A glutamate on a helix of the polar-differentiation response regulator DivK, from Herbaspirillum, marks the site studied here: it hydrogen-bonds to the backbone of a nanobody's CDR2 loop. All structures and binding effects described below are computed predictions rather than measurements.

Target sequence: MDSLPARSGGAGKEDENVASKGKDKTVLVVEDHEDSRELLCEILEHSGLSVIAAANGIEAIERMQSQVPSVVLTDMSMPRMDGIELARYIKSHDRYGHIPVALISANLPAASAHFPEISAFLLKPCSVDHLLSTVAQLLR

Starting nanobody: QLQLVESGGGLVQAGGSMRLSCAASGTINRYLVGWHRQAPGKQRELVAKILIGKTKYDDSVKGRFTISRDNTKNTVYLQMNSLKVEDTAVYYCAARNALDPERIYWGQGTQVTVSS

Folding the sequences together gives this model.
């Protein structure tokens, strides 16, 4: 039995006065460190995005079954299923394969490495502005 | 490099109030800031934390302690009311950036002593 207690993901708050018509813009945050996960969610919510969260790749897949996100923002190093494994699952899935995945990592991959499943890399530490601009670019 | 300086500790009688301040050397508006405490012979424990807009408290202090932030002064406060002898500890301020979660900036601590 590998199921984990569901972590209550933050419901998205729409703090923007600019109306977002059409499909709801939701970011899935996958981060095993609770404080970092909560702060990332609040940063994104404050910028006007809806956010759901998961503590690992397995929980992330469970969250996606309930609510399909527009972007996945995942940490690289996570127990059970790391960020690359999660991205590969998403890319190979008929329903989710179009969803861009941004990977947050302490190290950029070597120039010769190819990760076609990863739409963007964010090197730690990165600024909040860089994080937000990357997410905004992926949402277009 | 962010530096944190706690102040406001001291001696207070049980049932009294005290406010701790954590002054930061730079902008902290995007940091998770927490107050921790360490009583003699015990491990350091989180007391309260403040994210951008959300606050969270340990059950032992809910309703008695309030964490708040003044971003114009780069300062985080811990208002402590209805103090108990069990609240006696060294109180530490800590700050963490979500995008570098392994780096925690700690203050040097301020002693709070609650006498009966």
């Amino acid at each position: 039995m590998d199921s984990l207690p569901a972590r209550s993901g933050g419901a998205g708050k729409e703090d923007e006065n600019v109306a977002s018509k059409g499909k709801d813009k939701t970011v899935l945050v996958v981060e095993d460190h609770e404080d970092s996960r909560e702060l990332l969610c609040e940063i994104l919510e404050h910028s006007g995005l809806s956010v759901i969260a998961a503590a690992n790749g397995i929980e992330a897949i469970e969250r996606m079954q309930s609510q399909v996100p527009s972007v996945v923002l995942t940490d690289m190093s996570m127990p059970r299923m790391d960020g690359i494994e999660l991205a590969r699952y998403i890319k190979s899935h008929d329903r989710y394969g179009h969803i861009p995945v941004a990977l947050i990592s302490a190290n950029l991959p070597a120039a010769s490495a190819h990760f076609p499943e990863i739409s963007a890399f964010l090197l730690k530490p990165c600024s909040v502005d860089h994080l937000l601009s990357t997410v905004a670019q992926l949402l277009r | 490099q962010l530096q944190l300086v706690e102040s406001g500790g001291g001696l207070v009688q049980a049932g009294g109030s005290m406010r701790l301040s954590c002054a930061a050397s730079g902008t902290i508006n995007r940091y998770l800031v927490g107050w921790h405490r360490q009583a003699p012979g015990k491990q350091r424990e989180l007391v309260a934390k403040i994210l951008i807009g959300k606050t969270k408290y340990d059950d032992s202090v809910k309703g008695r302690f309030t964490i708040s932030r003044d971003n114009t002064k780069n300062t985080v406060y811990l208002q402590m009311n209805s103090l108990k002898v069990e609240d006696t500890a060294v109180y530490y301020c800590a700050a963490r950036n979500a995008l570098d979660p392994e780096r925690i900036y700690w203050g040097q601590g301020t002693q709070v002593t609650v006498s009966s």

Numbering is sequential along each chain, not by an antibody scheme. Each variant makes one change to the binder and is compared with the reference, the best design so far.

## Gly53 to Glu

The predicted outcome of Gly53 to Glu is a gain in binding. This CDR2 position keeps its backbone hydrogen bond to target Glu42 and now also rests against target His46. The added packing may outweigh the like charge placed near Glu42. This variant becomes the reference.

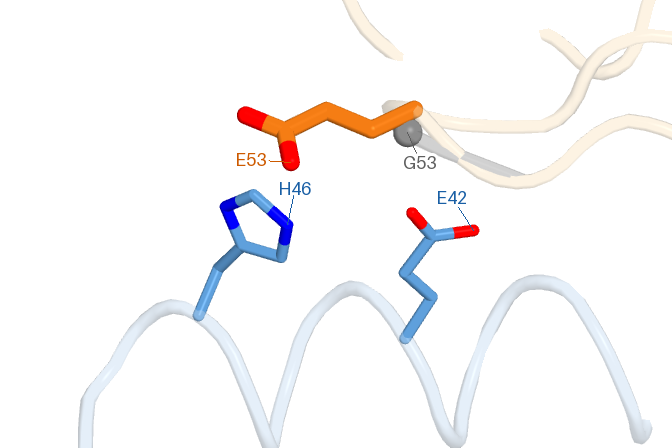
Gly53 to Glu, with the old residue in gray, the new side chain in orange, and target Glu42 and His46 in blue. Only one of the repeated predictions is pictured each time, with dashes for its possible hydrogen bonds; only those that persist from model to model count as bonds in the text.

## Asn97 to Ile

The modelled effect of Asn97 to Ile on binding is negative. Either CDR3 side chain only grazes target Leu39, so the cost is probably indirect. Binder Leu99 gains contact with target Ile104, but binder Arg30 loses its salt bridge to target Asp129, and binder Ile52 its packing against target Leu39. Asn97 stays.

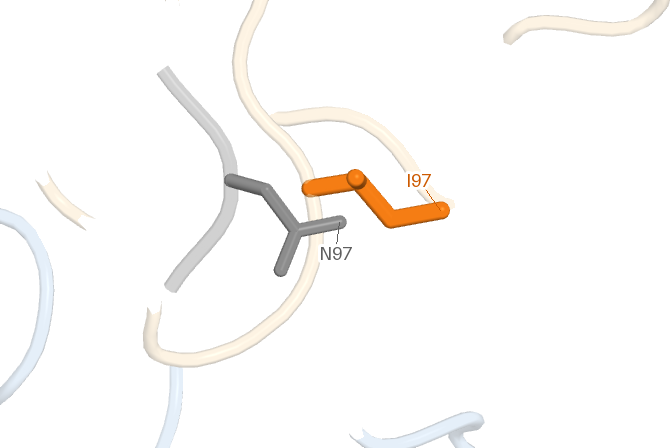
Asn97 to Ile, with no target residue near enough to draw.

## Leu51 to Lys

Under Leu51 to Lys, predicted affinity goes down. Lysine preserves this CDR2 position's packing against target Glu38 and Leu39 and forms a salt bridge with Glu38, while binder Lys49 loses its own. The new charge appears merely to displace an existing pairing, and is not kept.

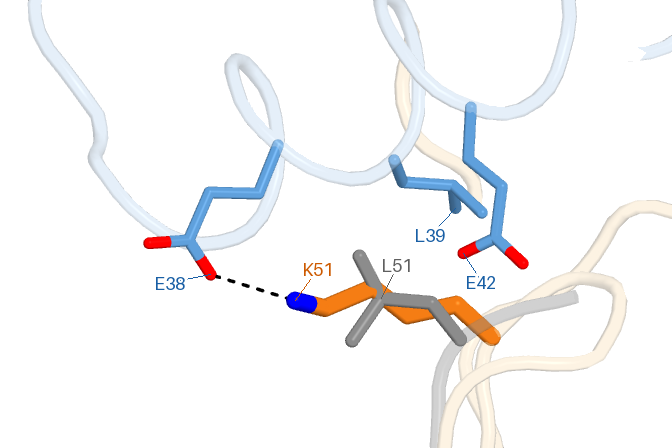
Leu51 to Lys beside target Glu38, Leu39 and Glu42.

## Pro101 to His

For the Pro101 to His variant, computed affinity holds steady. Proline in CDR3 lies against target His33 and Ser36, whereas histidine meets only His33, suggesting that the serine contact matters little here. The reference is unchanged.

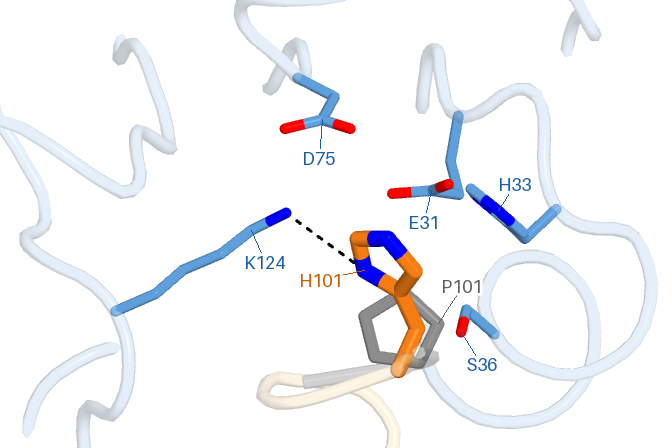
Pro101 to His among target residues including His33, Ser36 and Lys124.

## Arg96 to Thr

Arg96 to Thr matches the reference in predicted binding. The CDR3 arginine packs against target Asp35 and forms a salt bridge with it, while threonine only brushes target Leu39. Arginine therefore seems to bring little net benefit, though the reference retains it.

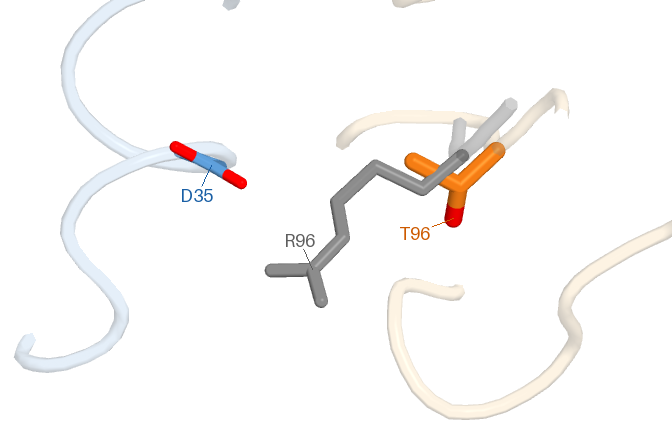
Arg96 to Thr beside target Asp35.

## Ile52 to Tyr

The predicted outcome of Ile52 to Tyr is a large loss of binding. The CDR2 isoleucine nestles among target Leu39, Glu42, Ile43 and His46, with a backbone hydrogen bond to Glu42. The variant cannot be placed reliably on the target, possibly because the ring is too bulky. Ile52 stays.

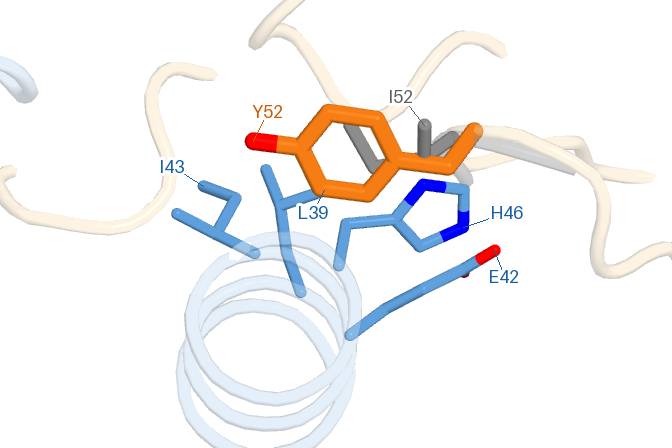
Ile52 to Tyr, laid onto the reference pose, with target Leu39, Glu42, Ile43 and His46.

## Ala98 to Val

The computed effect of Ala98 to Val on binding is strongly negative. Alanine in CDR3 sits against target Leu39 and Leu40, its backbone hydrogen-bonded to target Ser36. Valine additionally reaches target Ile43, but the hydrogen bond disappears and binder Leu99 loses contact with target Val128. The branched side chain probably wedges the loop out of place, and Ala98 is retained.

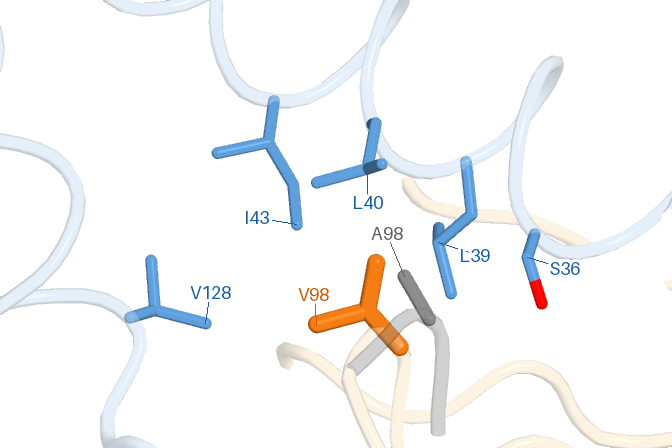
Ala98 to Val with target Ser36, Leu39, Leu40, Ile43 and Val128.

## Leu51 to Asp

Under Leu51 to Asp, expected affinity drops sharply. Leucine lies against target Glu38 and Leu39, and no dependable bound arrangement emerges with aspartate. Repulsion from target Glu38 and Glu42 is a plausible cause. The change is discarded.

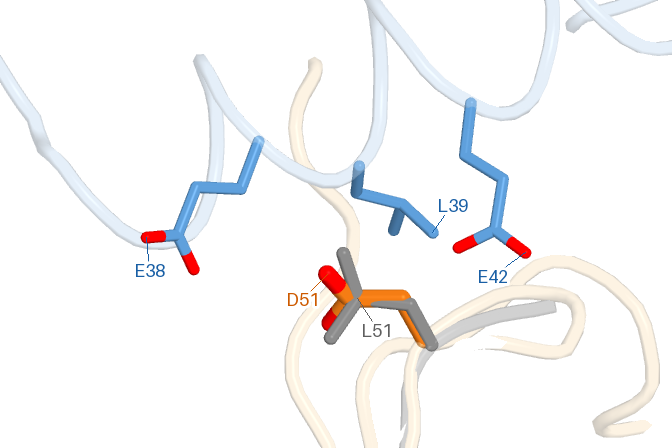
Leu51 to Asp, laid onto the reference pose, with target Glu38, Leu39 and Glu42.

## Tyr31 to Val

For the Tyr31 to Val variant, modelled affinity is about the same. Both CDR1 side chains make only marginal contact with target Leu39, consistent with a peripheral role. The reference keeps Tyr31.

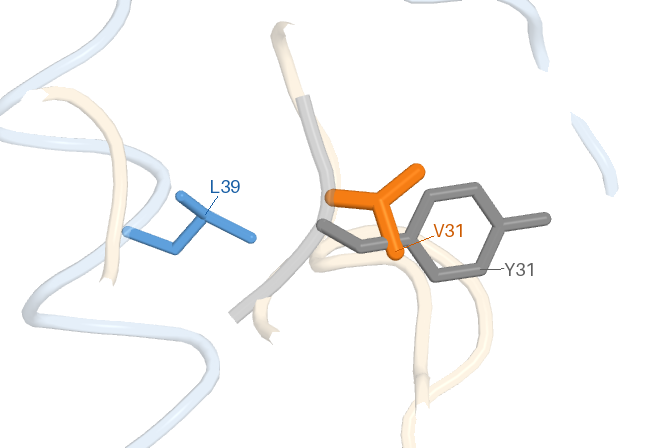
Tyr31 to Val near target Leu39.

## Leu32 to Phe

Leu32 to Phe falls far short of the reference in predicted binding. The CDR1 leucine rests on target Asp35, whereas the variant's placement is uncertain. The space may not admit a rigid aromatic ring, and Leu32 stays.

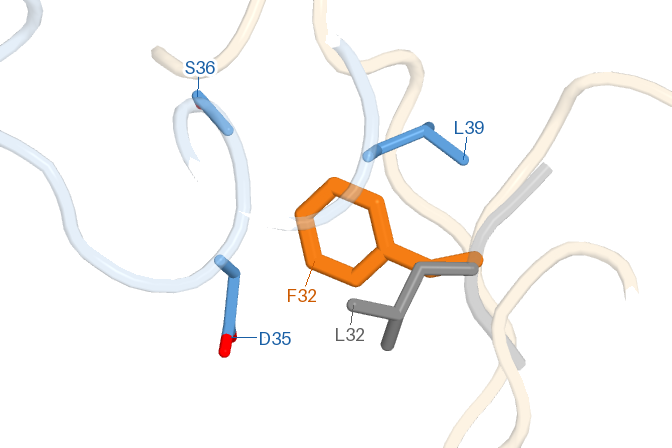
Leu32 to Phe with target Asp35, Ser36 and Leu39.

## Arg30 to Met

The computed outcome of Arg30 to Met is a loss of binding. Methionine keeps this CDR1 position's contact with target Val128 and adds target Ile43 and Ser127, but gives up the salt bridge to target Asp129. Binder Leu99 also exchanges target Val128 for Ile104. The extra packing apparently fails to compensate, and Arg30 remains.

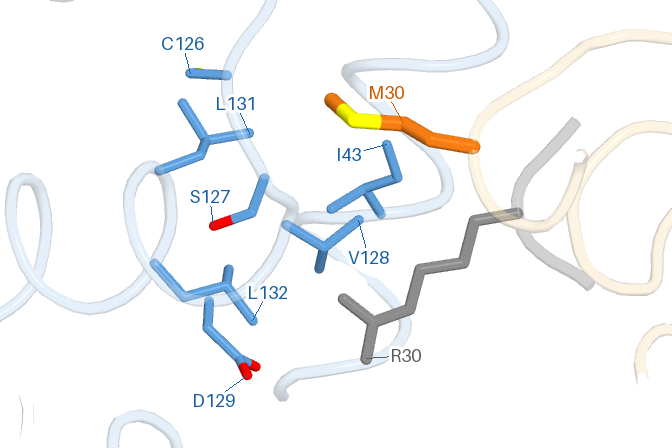
Arg30 to Met among target residues including Ile43, Ser127, Val128 and Asp129.

## Ile52 to Asn

The predicted effect of Ile52 to Asn on binding is strongly negative. No trustworthy model of the complex results. Asparagine is fairly close to isoleucine in size but polar, so it probably suits target Leu39 and Ile43 poorly. The reference stands.

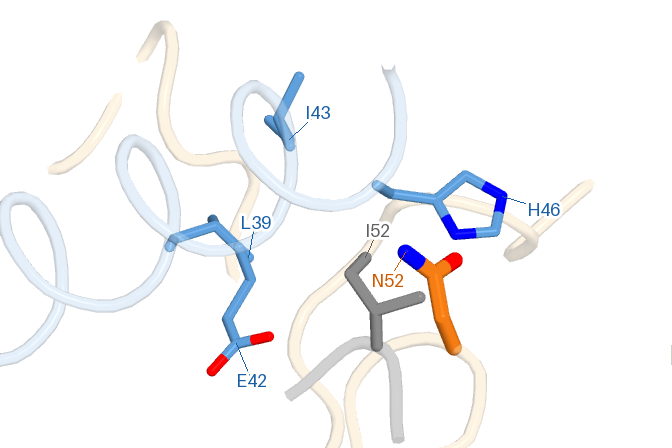
Ile52 to Asn with target Leu39, Glu42, Ile43 and His46.

## Glu102 to Arg

Under Glu102 to Arg, modelled affinity goes down. Neither CDR3 residue contacts the target consistently, yet the salt bridge between binder Arg30 and target Asp129 is lost, which suggests an indirect effect. Glu102 is kept.

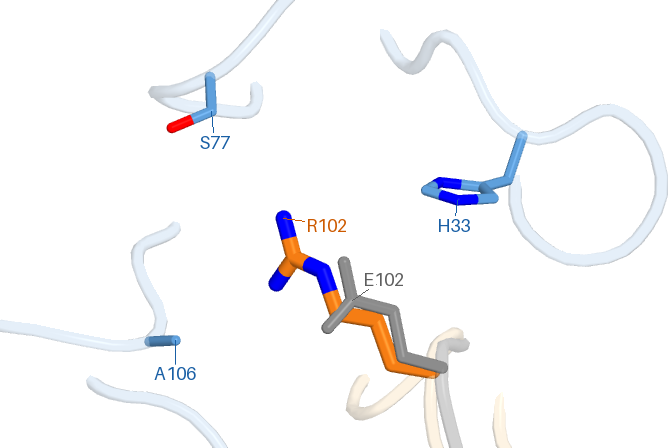
Glu102 to Arg with target His33, Ser77 and Ala106.

## Ile52 to Met

For the Ile52 to Met variant, predicted affinity declines steeply. Although methionine is hydrophobic, the binder again finds no reliable placement. Taken with tyrosine and asparagine, this suggests that the patch around target Leu39 and Ile43 needs isoleucine's compact, branched shape as well as its nonpolar surface. Ile52 remains.

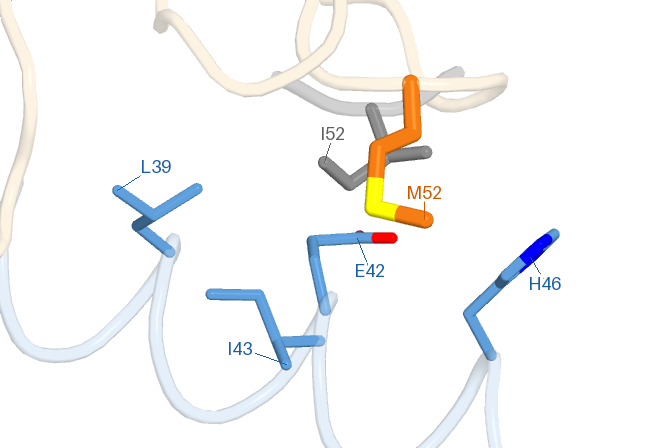
Ile52 to Met with target Leu39, Glu42, Ile43 and His46.

## Glu102 to Ser

Glu102 to Ser underperforms the reference in computed binding. Like glutamate, serine makes no lasting target contact, and binder Arg30 again loses its bridge to target Asp129. Since neutral and positive replacements share this effect, the glutamate may help position Arg30. The change is dropped.

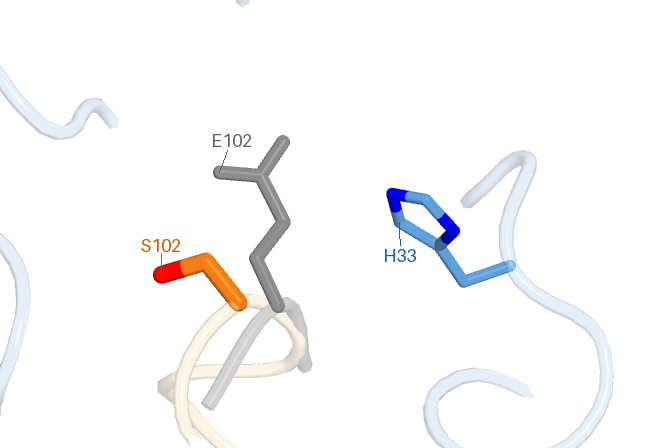
Glu102 to Ser near target His33.

## Leu51 to Gly

The predicted outcome of Leu51 to Gly is a gain in binding. Packing against target Glu38 and Leu39 gives way to faint contact with target Leu39 and Glu42. The charge of binder Glu53 no longer lies close to Glu42, but that also holds for Leu51 to Lys, so the contacts do not explain the gain. Glycine may let CDR2 settle more comfortably. This variant becomes the reference.

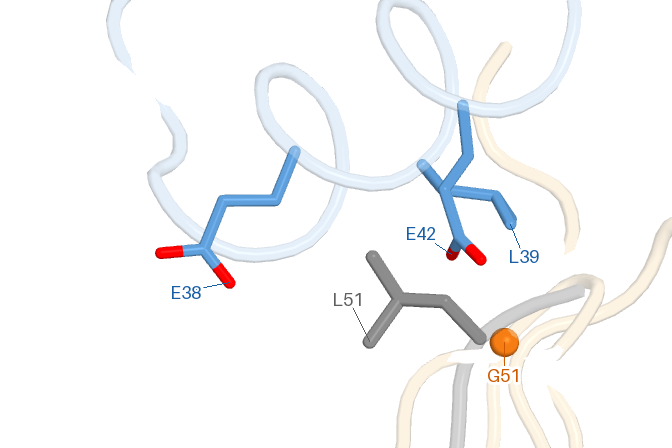
Leu51 to Gly with target Glu38, Leu39 and Glu42.

## Arg96 to Met

The modelled effect of Arg96 to Met on binding is positive. The salt bridge to target Asp35 is replaced by packing against target Asp35 and Ser36. Given the neutral result for threonine in an earlier reference, a long, uncharged side chain may fit here better than a short or charged one. This variant becomes the reference.

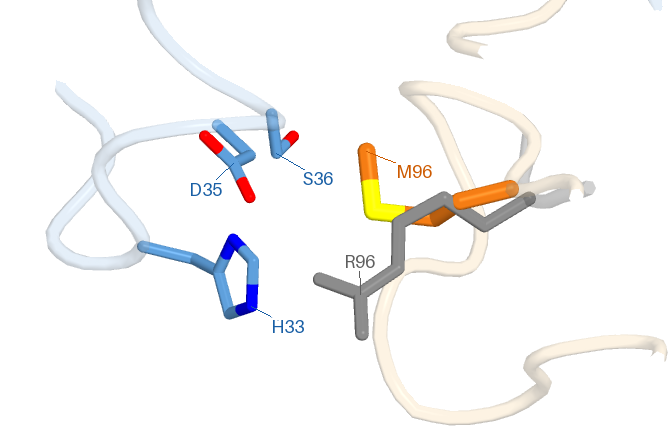
Arg96 to Met with target His33, Asp35 and Ser36.

## Gly51 to Lys

Under Gly51 to Lys, expected affinity goes down. Lysine restores packing against target Glu38 and Leu39 and adds a salt bridge to Glu38, but binder Leu99 loses contact with target Val128. A long side chain here may disturb the fit elsewhere. Gly51 is retained.

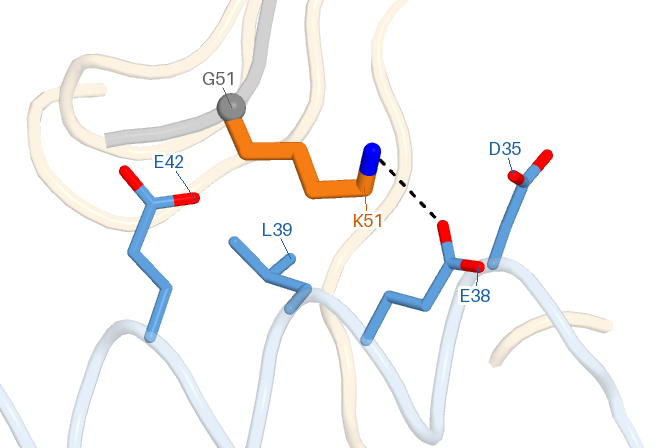
Gly51 to Lys with target Asp35, Glu38, Leu39 and Glu42.

## The final design and the site's preferences

The best design combines Leu51 to Gly, Gly53 to Glu and Arg96 to Met. It is predicted to bind far better than the starting nanobody, and its interface is modelled with confidence.

Final nanobody: QLQLVESGGGLVQAGGSMRLSCAASGTINRYLVGWHRQAPGKQRELVAKIGIEKTKYDDSVKGRFTISRDNTKNTVYLQMNSLKVEDTAVYYCAAMNALDPERIYWGQGTQVTVSS

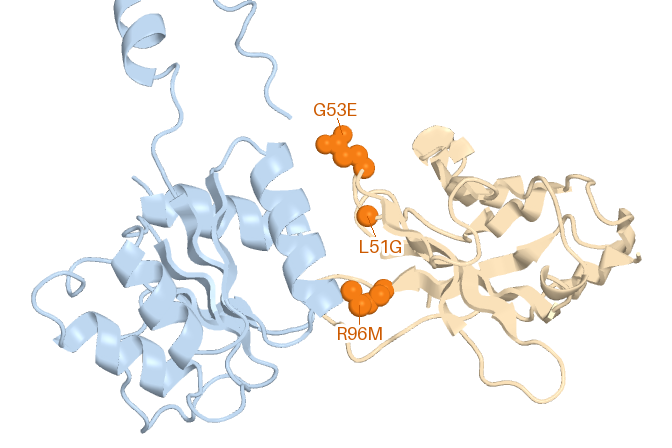
The final complex, with the target in pale blue, the binder in pale orange and the changed positions 51, 53 and 96 as orange spheres.

The predictions favor a closely fitted nonpolar center. Binder Ile52 meets target Leu39, Ile43 and His46, the small binder Ala98 sits on target Leu39 and Leu40, and binder Leu99, which is never varied, contacts target Leu40, Cys126, Val128 and Leu131. Around this center, the backbone of binder residues 52 to 54 hydrogen-bonds to target Glu42, and binder Arg30 pairs with target Asp129, perhaps supported by binder Glu102.

Elsewhere in the binder, the predictions favor glycine at 51, glutamate over glycine at 53, and the uncharged Leu32 and Met96 against target Asp35. Binder positions 31 and 101 each tolerate the one replacement tried. The changes to avoid, on this evidence, are added bulk at 32 or 98, either charge at 51, isoleucine at 97, an aromatic, polar or unbranched residue at 52, and removal of the charges of Arg30 or Glu102.